Interviewer: The target is phosphomannomutase from Synergistales: MLSDIPVYYSTAETRVPCSEETKFEVIEKIKESALKDFDAITVDGVRILYPRGWGLVRASNTQPVLVARAEGKTQKDLEEYAADLKYRMMKAGVEDFDWEY

The starting nanobody, numbered sequentially like the target, is: EVQLVESGGGVVQPGGSLRLSCVASRIIVSEYFMAWYRQTPGNQRDWLATITISGATAYADSVKGRFTVSRDNAKNTVYLQMNSLRPEDTALYYCRDQIKGYWGQGTLVTVSS

In silico complex, binder last:
């Protein structure tokens, strides 16, 4: 069996407050922002496809939160991509938050 | 070792302008997401603006159209141009590195008649 040691670096799944009234609008704003600069998968929230990793944010169906996670091939990649995803989230109206690891 | 030093704060009348500076040492500002925050007494620090590695910018709704973040890579400096200042802009203003999370010491802006 292959090792369970991660090939990539990642944040933990991070829950970020976002009201029921605005959470899907926020996701749409993030989709628009991401697609200007990157390829993205938008079936369930937004998965931004970075050169050496990805960032994911989606609205929770049951709670007033967004659920976000980022991954990078190196620690530096992870830090850069997590910062980019956070930037896009805050640009869309999300309050400041710290990533969980 | 890493230092972010804000300056340019002061007292200004409503409608006035100020330009804040954040000089960085031990990091290169163009390789980081750099941001401005402000804090009023008894409150959390509020995000105002970010400039990305590529130079893209974003602003909080409360300052959009009045504040502009920029940088001068030769001087390793990030700026916040603040126009049309209002009394509610009175705060301690901080520069922050959004990747590693370093904060500056802050520079005070007071907007009063």
């Amino acid at each position: 069996m292959l090792s369970d040691i991660p090939v990539y670096y990642s944040t933990a799944e991070t829950r970020v407050p976002c009201s029921e009234e605005t959470k899907f609008e926020v996701i749409e704003k993030i989709k628009e922002s991401a697609l200007k600069d990157f390829d993205a998968i938008t079936v369930d929230g937004v998965r931004i496809l970075y050169p050496r990793g990805w960032g994911l944010v989606r609205a929770s169906n049951t709670q007033p939160v967004l659920v976000a996670r980022a991954e990078g091939k190196t620690q530096k990649d992870l830090e850069e991509y997590a910062a980019d995803l956070k930037y896009r989230m805050m640009k869309a109206g999300v309050e400041d938050f710290d990533w969980e690891y | 070792e890493v230092q972010l030093v804000e300056s340019g704060g002061g007292v200004v009348q409503p409608g006035g302008s100020l330009r804040l500076s954040c000089v960085a040492s031990r990091i290169i500002v163009s390789e980081y997401f750099m941001a401005w925050y402000r804090q009023t007494p008894g409150n959390q620090r509020d995000w105002l603006a970010t400039i990305t590695i590529s130079g893209a910018t974003a602003y909080a709704d409360s300052v959009k159209g009045r504040f502009t973040v920029s940088r001068d890579n030769a001087k390793n400096t990030v700026y916040l141009q603040m126009n049309s200042l209002r009394p509610e802009d009175t705060a301690l203003y901080y520069c922050r590195d959004q990747i590693k999370g370093y904060w500056g010491q802050g520079t005070l802006v007071t907007v009063s008649s």

Designer: All structures and binding effects here are model predictions, not experimental findings.

Interviewer: The binder's F33, in CDR1, rests against the target's A83, D84 and Y87. Does F33W render the binder less effective?

Designer: Yes, it is predicted to be far less effective. The variant has no reliable placement on the target. Tryptophan's double ring is probably too bulky for the space phenylalanine fills against this helix.

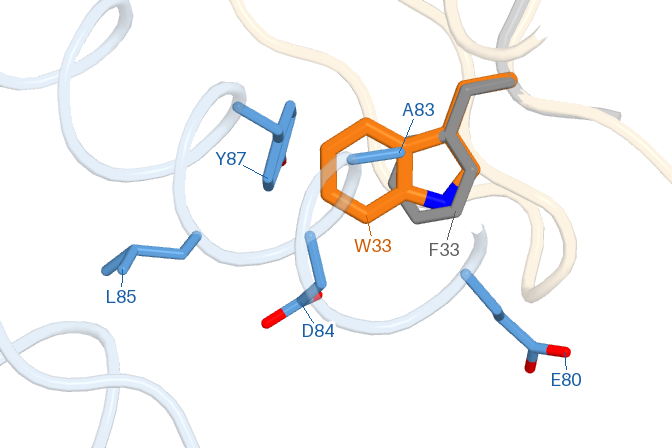
F33W overlaid on the earlier pose near target A83, D84 and Y87, with the old side chain gray, the new one orange and target residues blue. Dashes in these pictures mark polar contacts in a single prediction; the text goes by what most predictions agree on, which may be fewer bonds.

Interviewer: T50, in CDR2, lies against the target's Y87. What is the expected effect of T50F on binding?

Designer: It is expected to diminish binding sharply, and no convincing complex emerges. Two aromatic rings can stack well, but there may be room here only for something as compact as threonine.

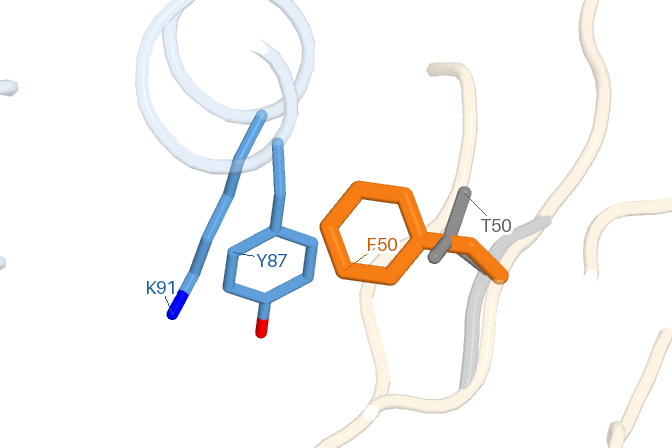
T50F overlaid on the earlier pose, with target Y87 and K91.

Interviewer: A56, also in CDR2, only grazes the target's Y87. Could A56D cost the binder some of its grip?

Designer: No, the predicted grip tightens, making this the best design so far. The aspartate sits near the target's D37, where like charges should repel, so the contacts don't explain the gain.

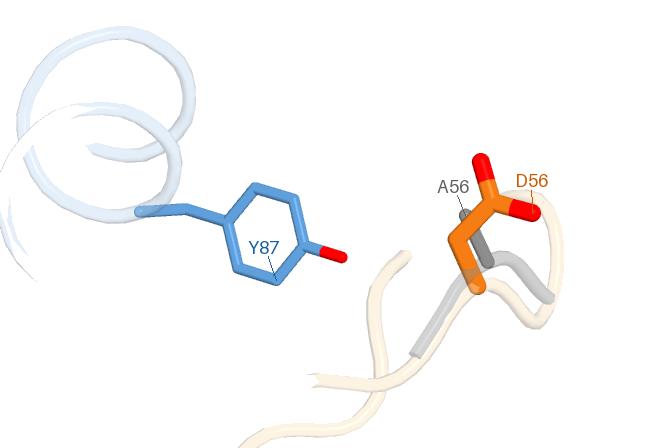
A56D beside target Y87.

Interviewer: With D56 kept, does F33K, replacing the ring against the target's A83, D84 and Y87, make binding less effective?

Designer: Yes, far less in the prediction, which finds no dependable pose. Lysine could in principle pair with D84, but a flexible, charged chain is probably a poor substitute for a flat packing surface.

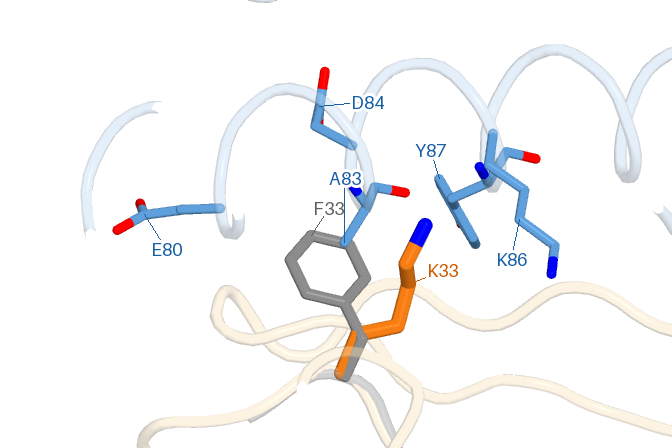
F33K overlaid on the earlier pose, near target A83, D84 and Y87.

Interviewer: What is the expected effect of F33Y, at that same patch?

Designer: It is expected to enhance binding, and this becomes the best design so far. Tyrosine keeps the packing against the target's A83, D84 and Y87 and adds a hydrogen bond to D84. The likely advantage is the same ring with a hydroxyl that can donate to the carboxylate.

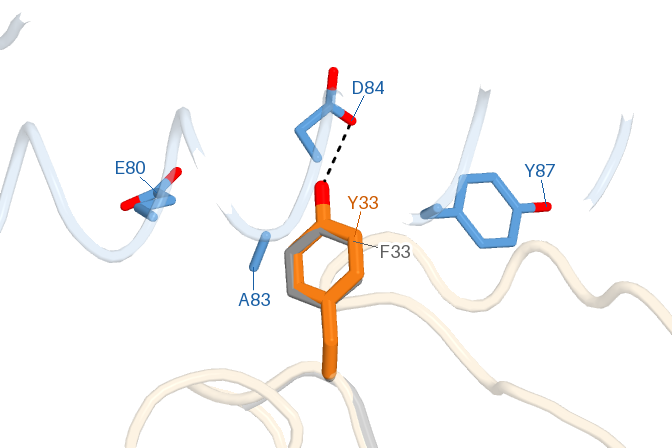
F33Y with target A83, D84 and Y87.

Interviewer: Y33 now supplies both that packing and the hydrogen bond. Could Y33H cost some grip?

Designer: Yes, the modelled grip loosens greatly. Of those target residues, histidine retains only Y87. Elsewhere, the binder's T57 loses its backbone hydrogen bond to Y87, and its R96 loses a salt bridge to the target's D98. The smaller, more polar ring seems unable to seat the binder properly, so Y33 stays.

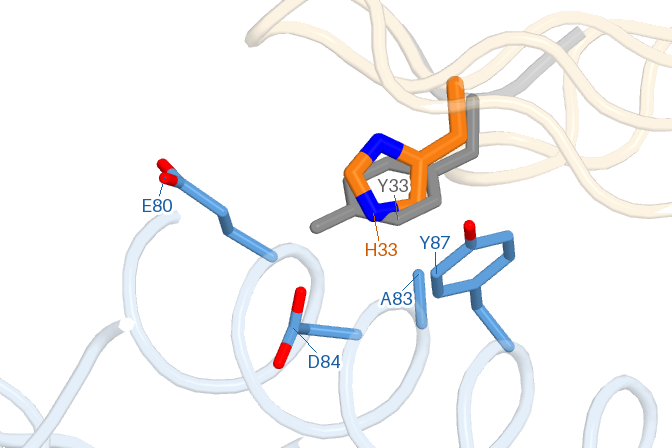
Y33H with target A83, D84 and Y87.

Interviewer: Back to T50, against the target's Y87. Does T50E render the binder less effective?

Designer: Yes, it is predicted to be much less effective, with no credible docking. Glutamate would press a charge against an aromatic ring. Like phenylalanine, it is also larger than threonine, so crowding could account for both results.

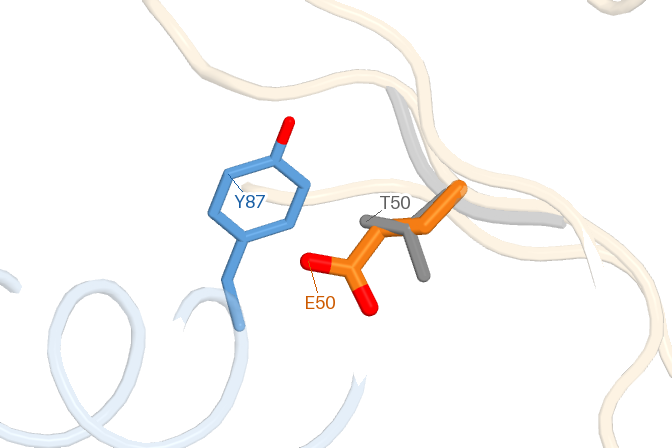
T50E overlaid on the earlier pose, beside target Y87.

Interviewer: A58, in CDR2, contacts the target's Y87 and K91. In short, what should A58S do?

Designer: It is expected to diminish binding, so alanine stays. Serine keeps both contacts, while the binder's D56 moves away from the target's D37, gaining a hydrogen bond to Y87 and a salt bridge to K91. That looks favorable, so the contacts don't account for the decline. Possibly a hydroxyl is costly in a spot suited to a plain methyl.

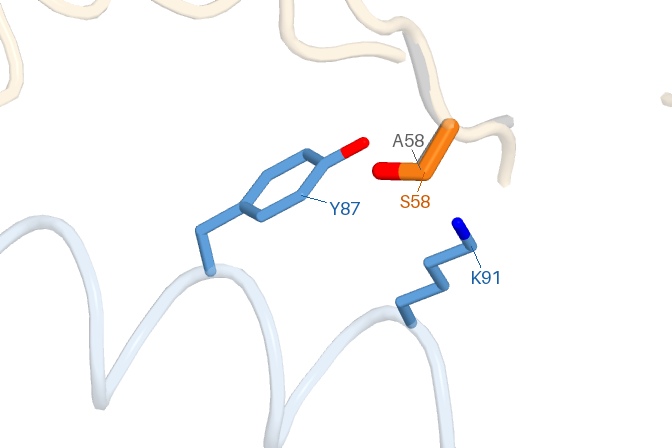
A58S with target Y87 and K91.

Interviewer: I99, in CDR3, leans on the target's E79 and A83. Could I99N loosen the grip?

Designer: No, the predicted grip tightens greatly, giving a new best design so far. Asparagine packs against E79 alone. The binder's W47 gains contact with the target's D96, while the binder's K100 stops packing against E79 but keeps their salt bridge. A polar amide plausibly suits this acidic neighborhood better than a greasy side chain, though it makes no evident hydrogen bond.

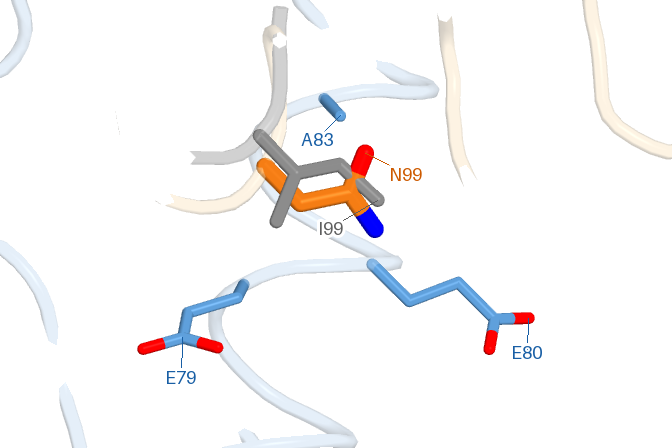
I99N with target E79, E80 and A83.

Interviewer: The design now carries Y33, D56 and N99. T52, in CDR2, touches the target's Y87. Does T52I make it less effective?

Designer: No, it is predicted to be about equally effective, and T52 stays. Isoleucine also rests on Y87. Both residues branch close to the backbone, so that shared shape may matter more than threonine's hydroxyl.

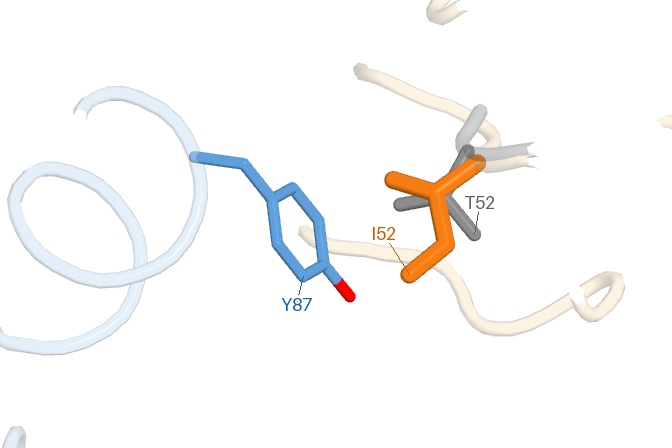
T52I beside target Y87.

Interviewer: The binder's D56 sits near a like charge, the target's D37. What is the expected effect of D56S?

Designer: Essentially none is expected, so D56 remains. Serine removes the charge pairing and just brushes the target's Y87. Aspartate's earlier advantage over alanine therefore seems not to require a negative charge; a small polar residue may be enough.

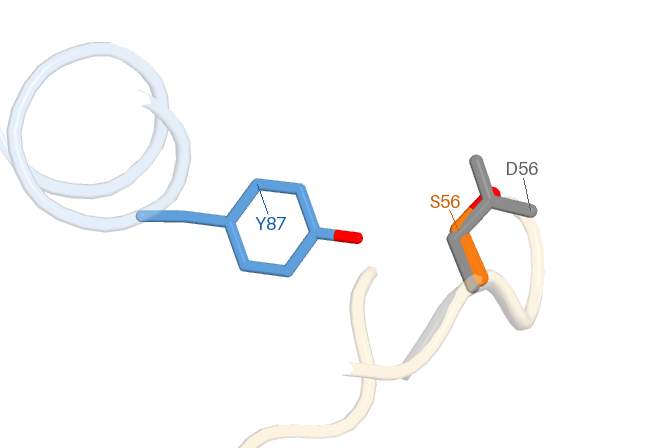
D56S beside target Y87.

Interviewer: K100, in CDR3, forms a salt bridge with the target's E79. Could K100V cost some grip?

Designer: No, the computed grip stays about as before, and K100 is retained. Valine loses the bridge and hardly reaches E79. The pair may contribute little overall, as is common when water competes for both charges.

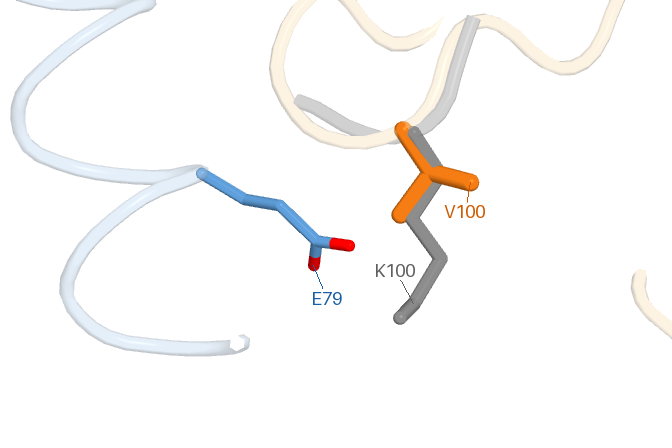
K100V beside target E79.

Interviewer: Next door, N99 packs against the target's E79. Does N99S render the binder less effective?

Designer: Yes, it is predicted to be less effective, so N99 stays. Serine makes only glancing contact with the target's E79 and A83. Taken with isoleucine, this suggests the position needs both polarity and enough length to reach E79.

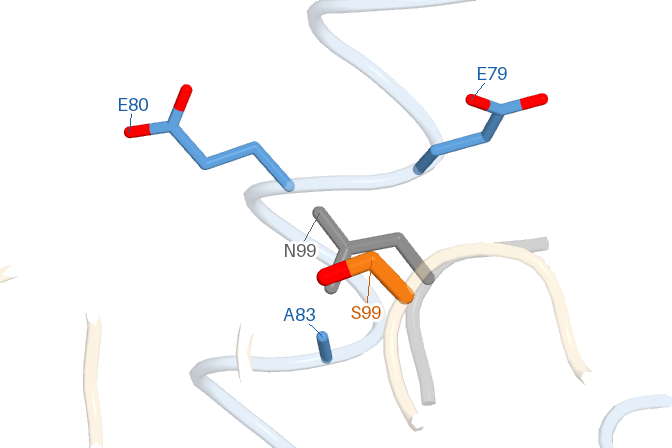
N99S with target E79, E80 and A83.

Interviewer: R96, in CDR3, makes a salt bridge with the target's D98, but also lies near its positively charged K86. What is expected of R96W?

Designer: It is expected to diminish binding severely, leaving no trustworthy pose. Tryptophan would relieve the repulsion, but it cannot form the bridge and brings a broad, rigid ring between charged residues. Either the lost charge or the bulk could be responsible.

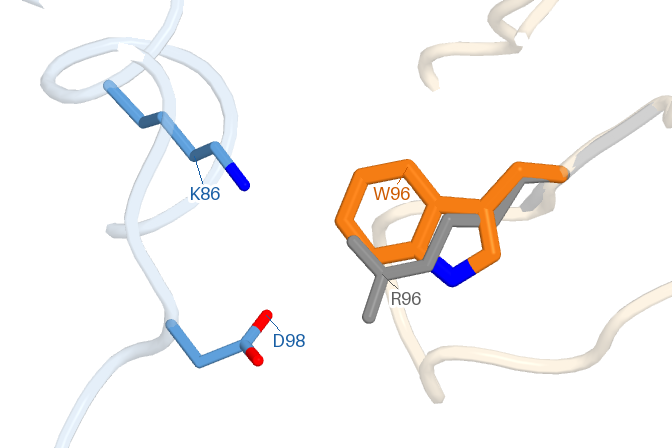
R96W overlaid on the earlier pose, with target K86 and D98.

Interviewer: T57, in CDR2, hydrogen-bonds through its backbone to the target's Y87. Could T57Q weaken the hold?

Designer: No, the predicted hold is about the same, and T57 stays. Glutamine preserves the bond, presumably because a main-chain interaction depends little on the side chain as long as the loop keeps its shape.

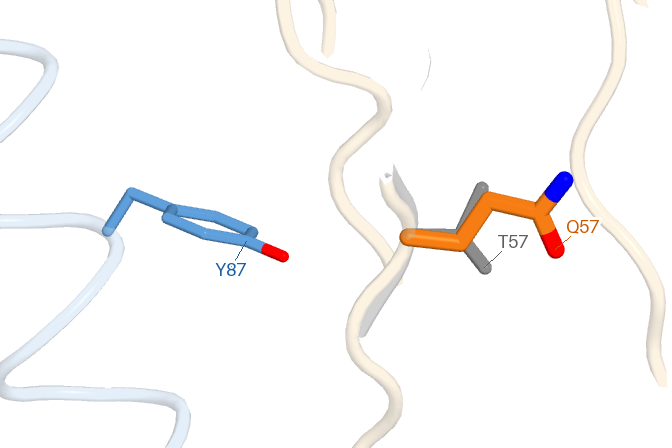
T57Q beside target Y87.

Interviewer: Q98, in CDR3, lightly touches the target's A83 and K86. Does Q98M make the binder less effective?

Designer: No, it is about equally effective in the model, so Q98 remains. Methionine settles against K86, probably along the lysine's hydrocarbon stem. It resembles glutamine in length and flexibility, which may be why little changes.

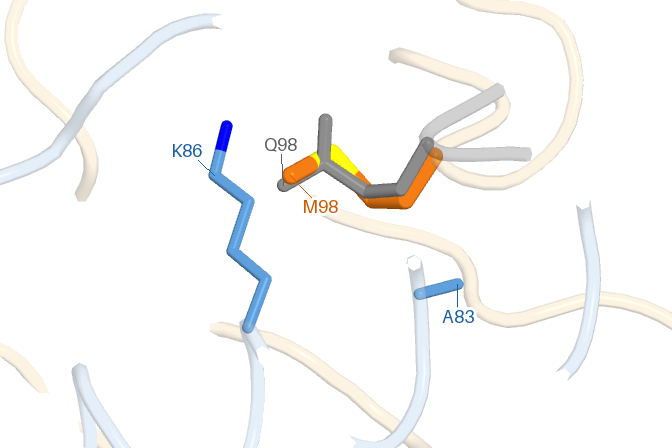
Q98M with target A83 and K86.

Interviewer: And what is the expected effect of Q98T, replacing the same lightly touching glutamine?

Designer: It is expected to diminish binding greatly, and the binder has no reliable placement. Glutamine's faint contacts don't explain so large a drop. Since methionine is tolerated, threonine's short, branched shape may disturb the CDR3 loop.

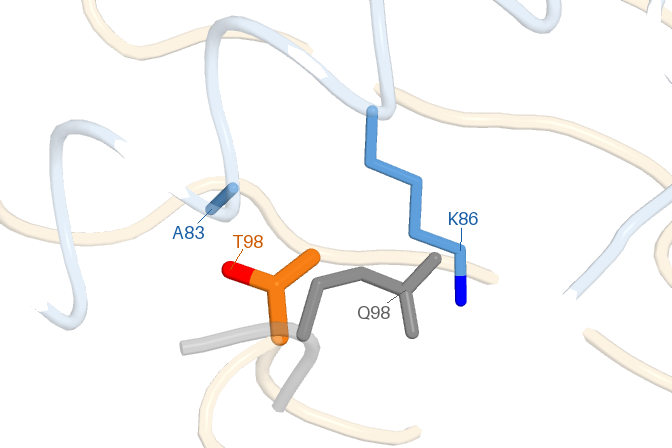
Q98T overlaid on the earlier pose, with target A83 and K86.

Interviewer: Y33 packs against the target's A83, D84 and Y87 and hydrogen-bonds to D84. Could Y33G cost some grip?

Designer: Yes, the predicted grip loosens drastically, and no convincing complex remains. Glycine removes the whole side chain, probably leaving a gap against the helix and making CDR1 more flexible. Y33 stays.

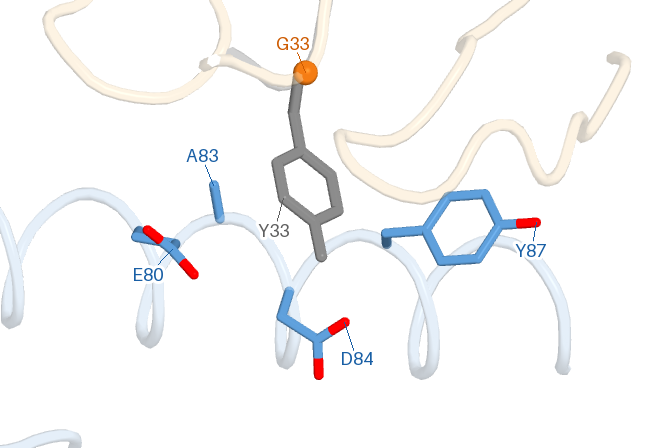
Y33G overlaid on the earlier pose, near target A83, D84 and Y87.

Interviewer: Which design comes out best overall?

Designer: The one carrying F33Y, A56D and I99N. It is predicted to bind far better than the starting nanobody, with a confidently modelled interface.

Its sequence is: EVQLVESGGGVVQPGGSLRLSCVASRIIVSEYYMAWYRQTPGNQRDWLATITISGDTAYADSVKGRFTVSRDNAKNTVYLQMNSLRPEDTALYYCRDQNKGYWGQGTLVTVSS

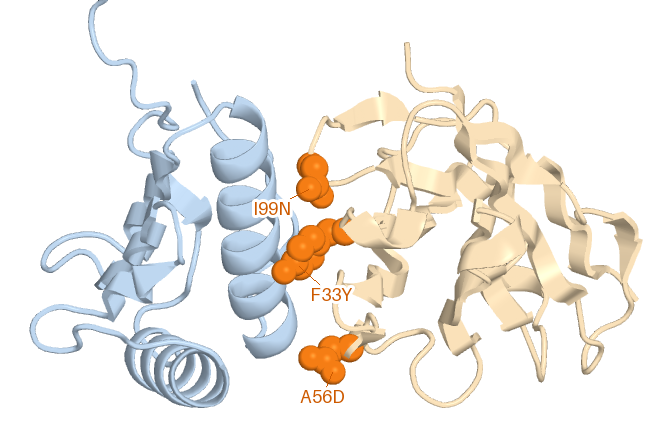
The final complex, with the target pale blue, the binder pale orange and side chains that differ from the start as orange spheres.

Interviewer: What does this target want from a binder?

Designer: The predictions favor close packing along the target's helical face around A83, D84 and Y87. Binder position 33 wants a single six-membered aromatic ring, preferably tyrosine for its bond to D84. Around the target's Y87, they favor compact threonine at 50 and alanine at 58, alongside the backbone hydrogen bond from 57.

In CDR3, they favor asparagine at 99 against the target's E79, arginine at 96 paired with the target's D98, and a long, flexible residue such as glutamine or methionine at 98. Position 56 does well with aspartate or serine, and positions 52, 57 and 100 each tolerate the alternative tried.

Other modelled contacts go untested by substitution: the binder's E31 pairs with the target's K76, its I53 rests on E80, and its framework residues Y37 and W47 meet the target's D96, with W47 also against M90.

The predictions argue against enlarging, shrinking or charging the ring at 33, and against large or charged residues at 50, serine at 58, tryptophan at 96, threonine at 98, and a greasy or very short residue at 99. Above all, they favor a good fit in shape, since gaining or losing a salt bridge does not by itself foretell the outcome.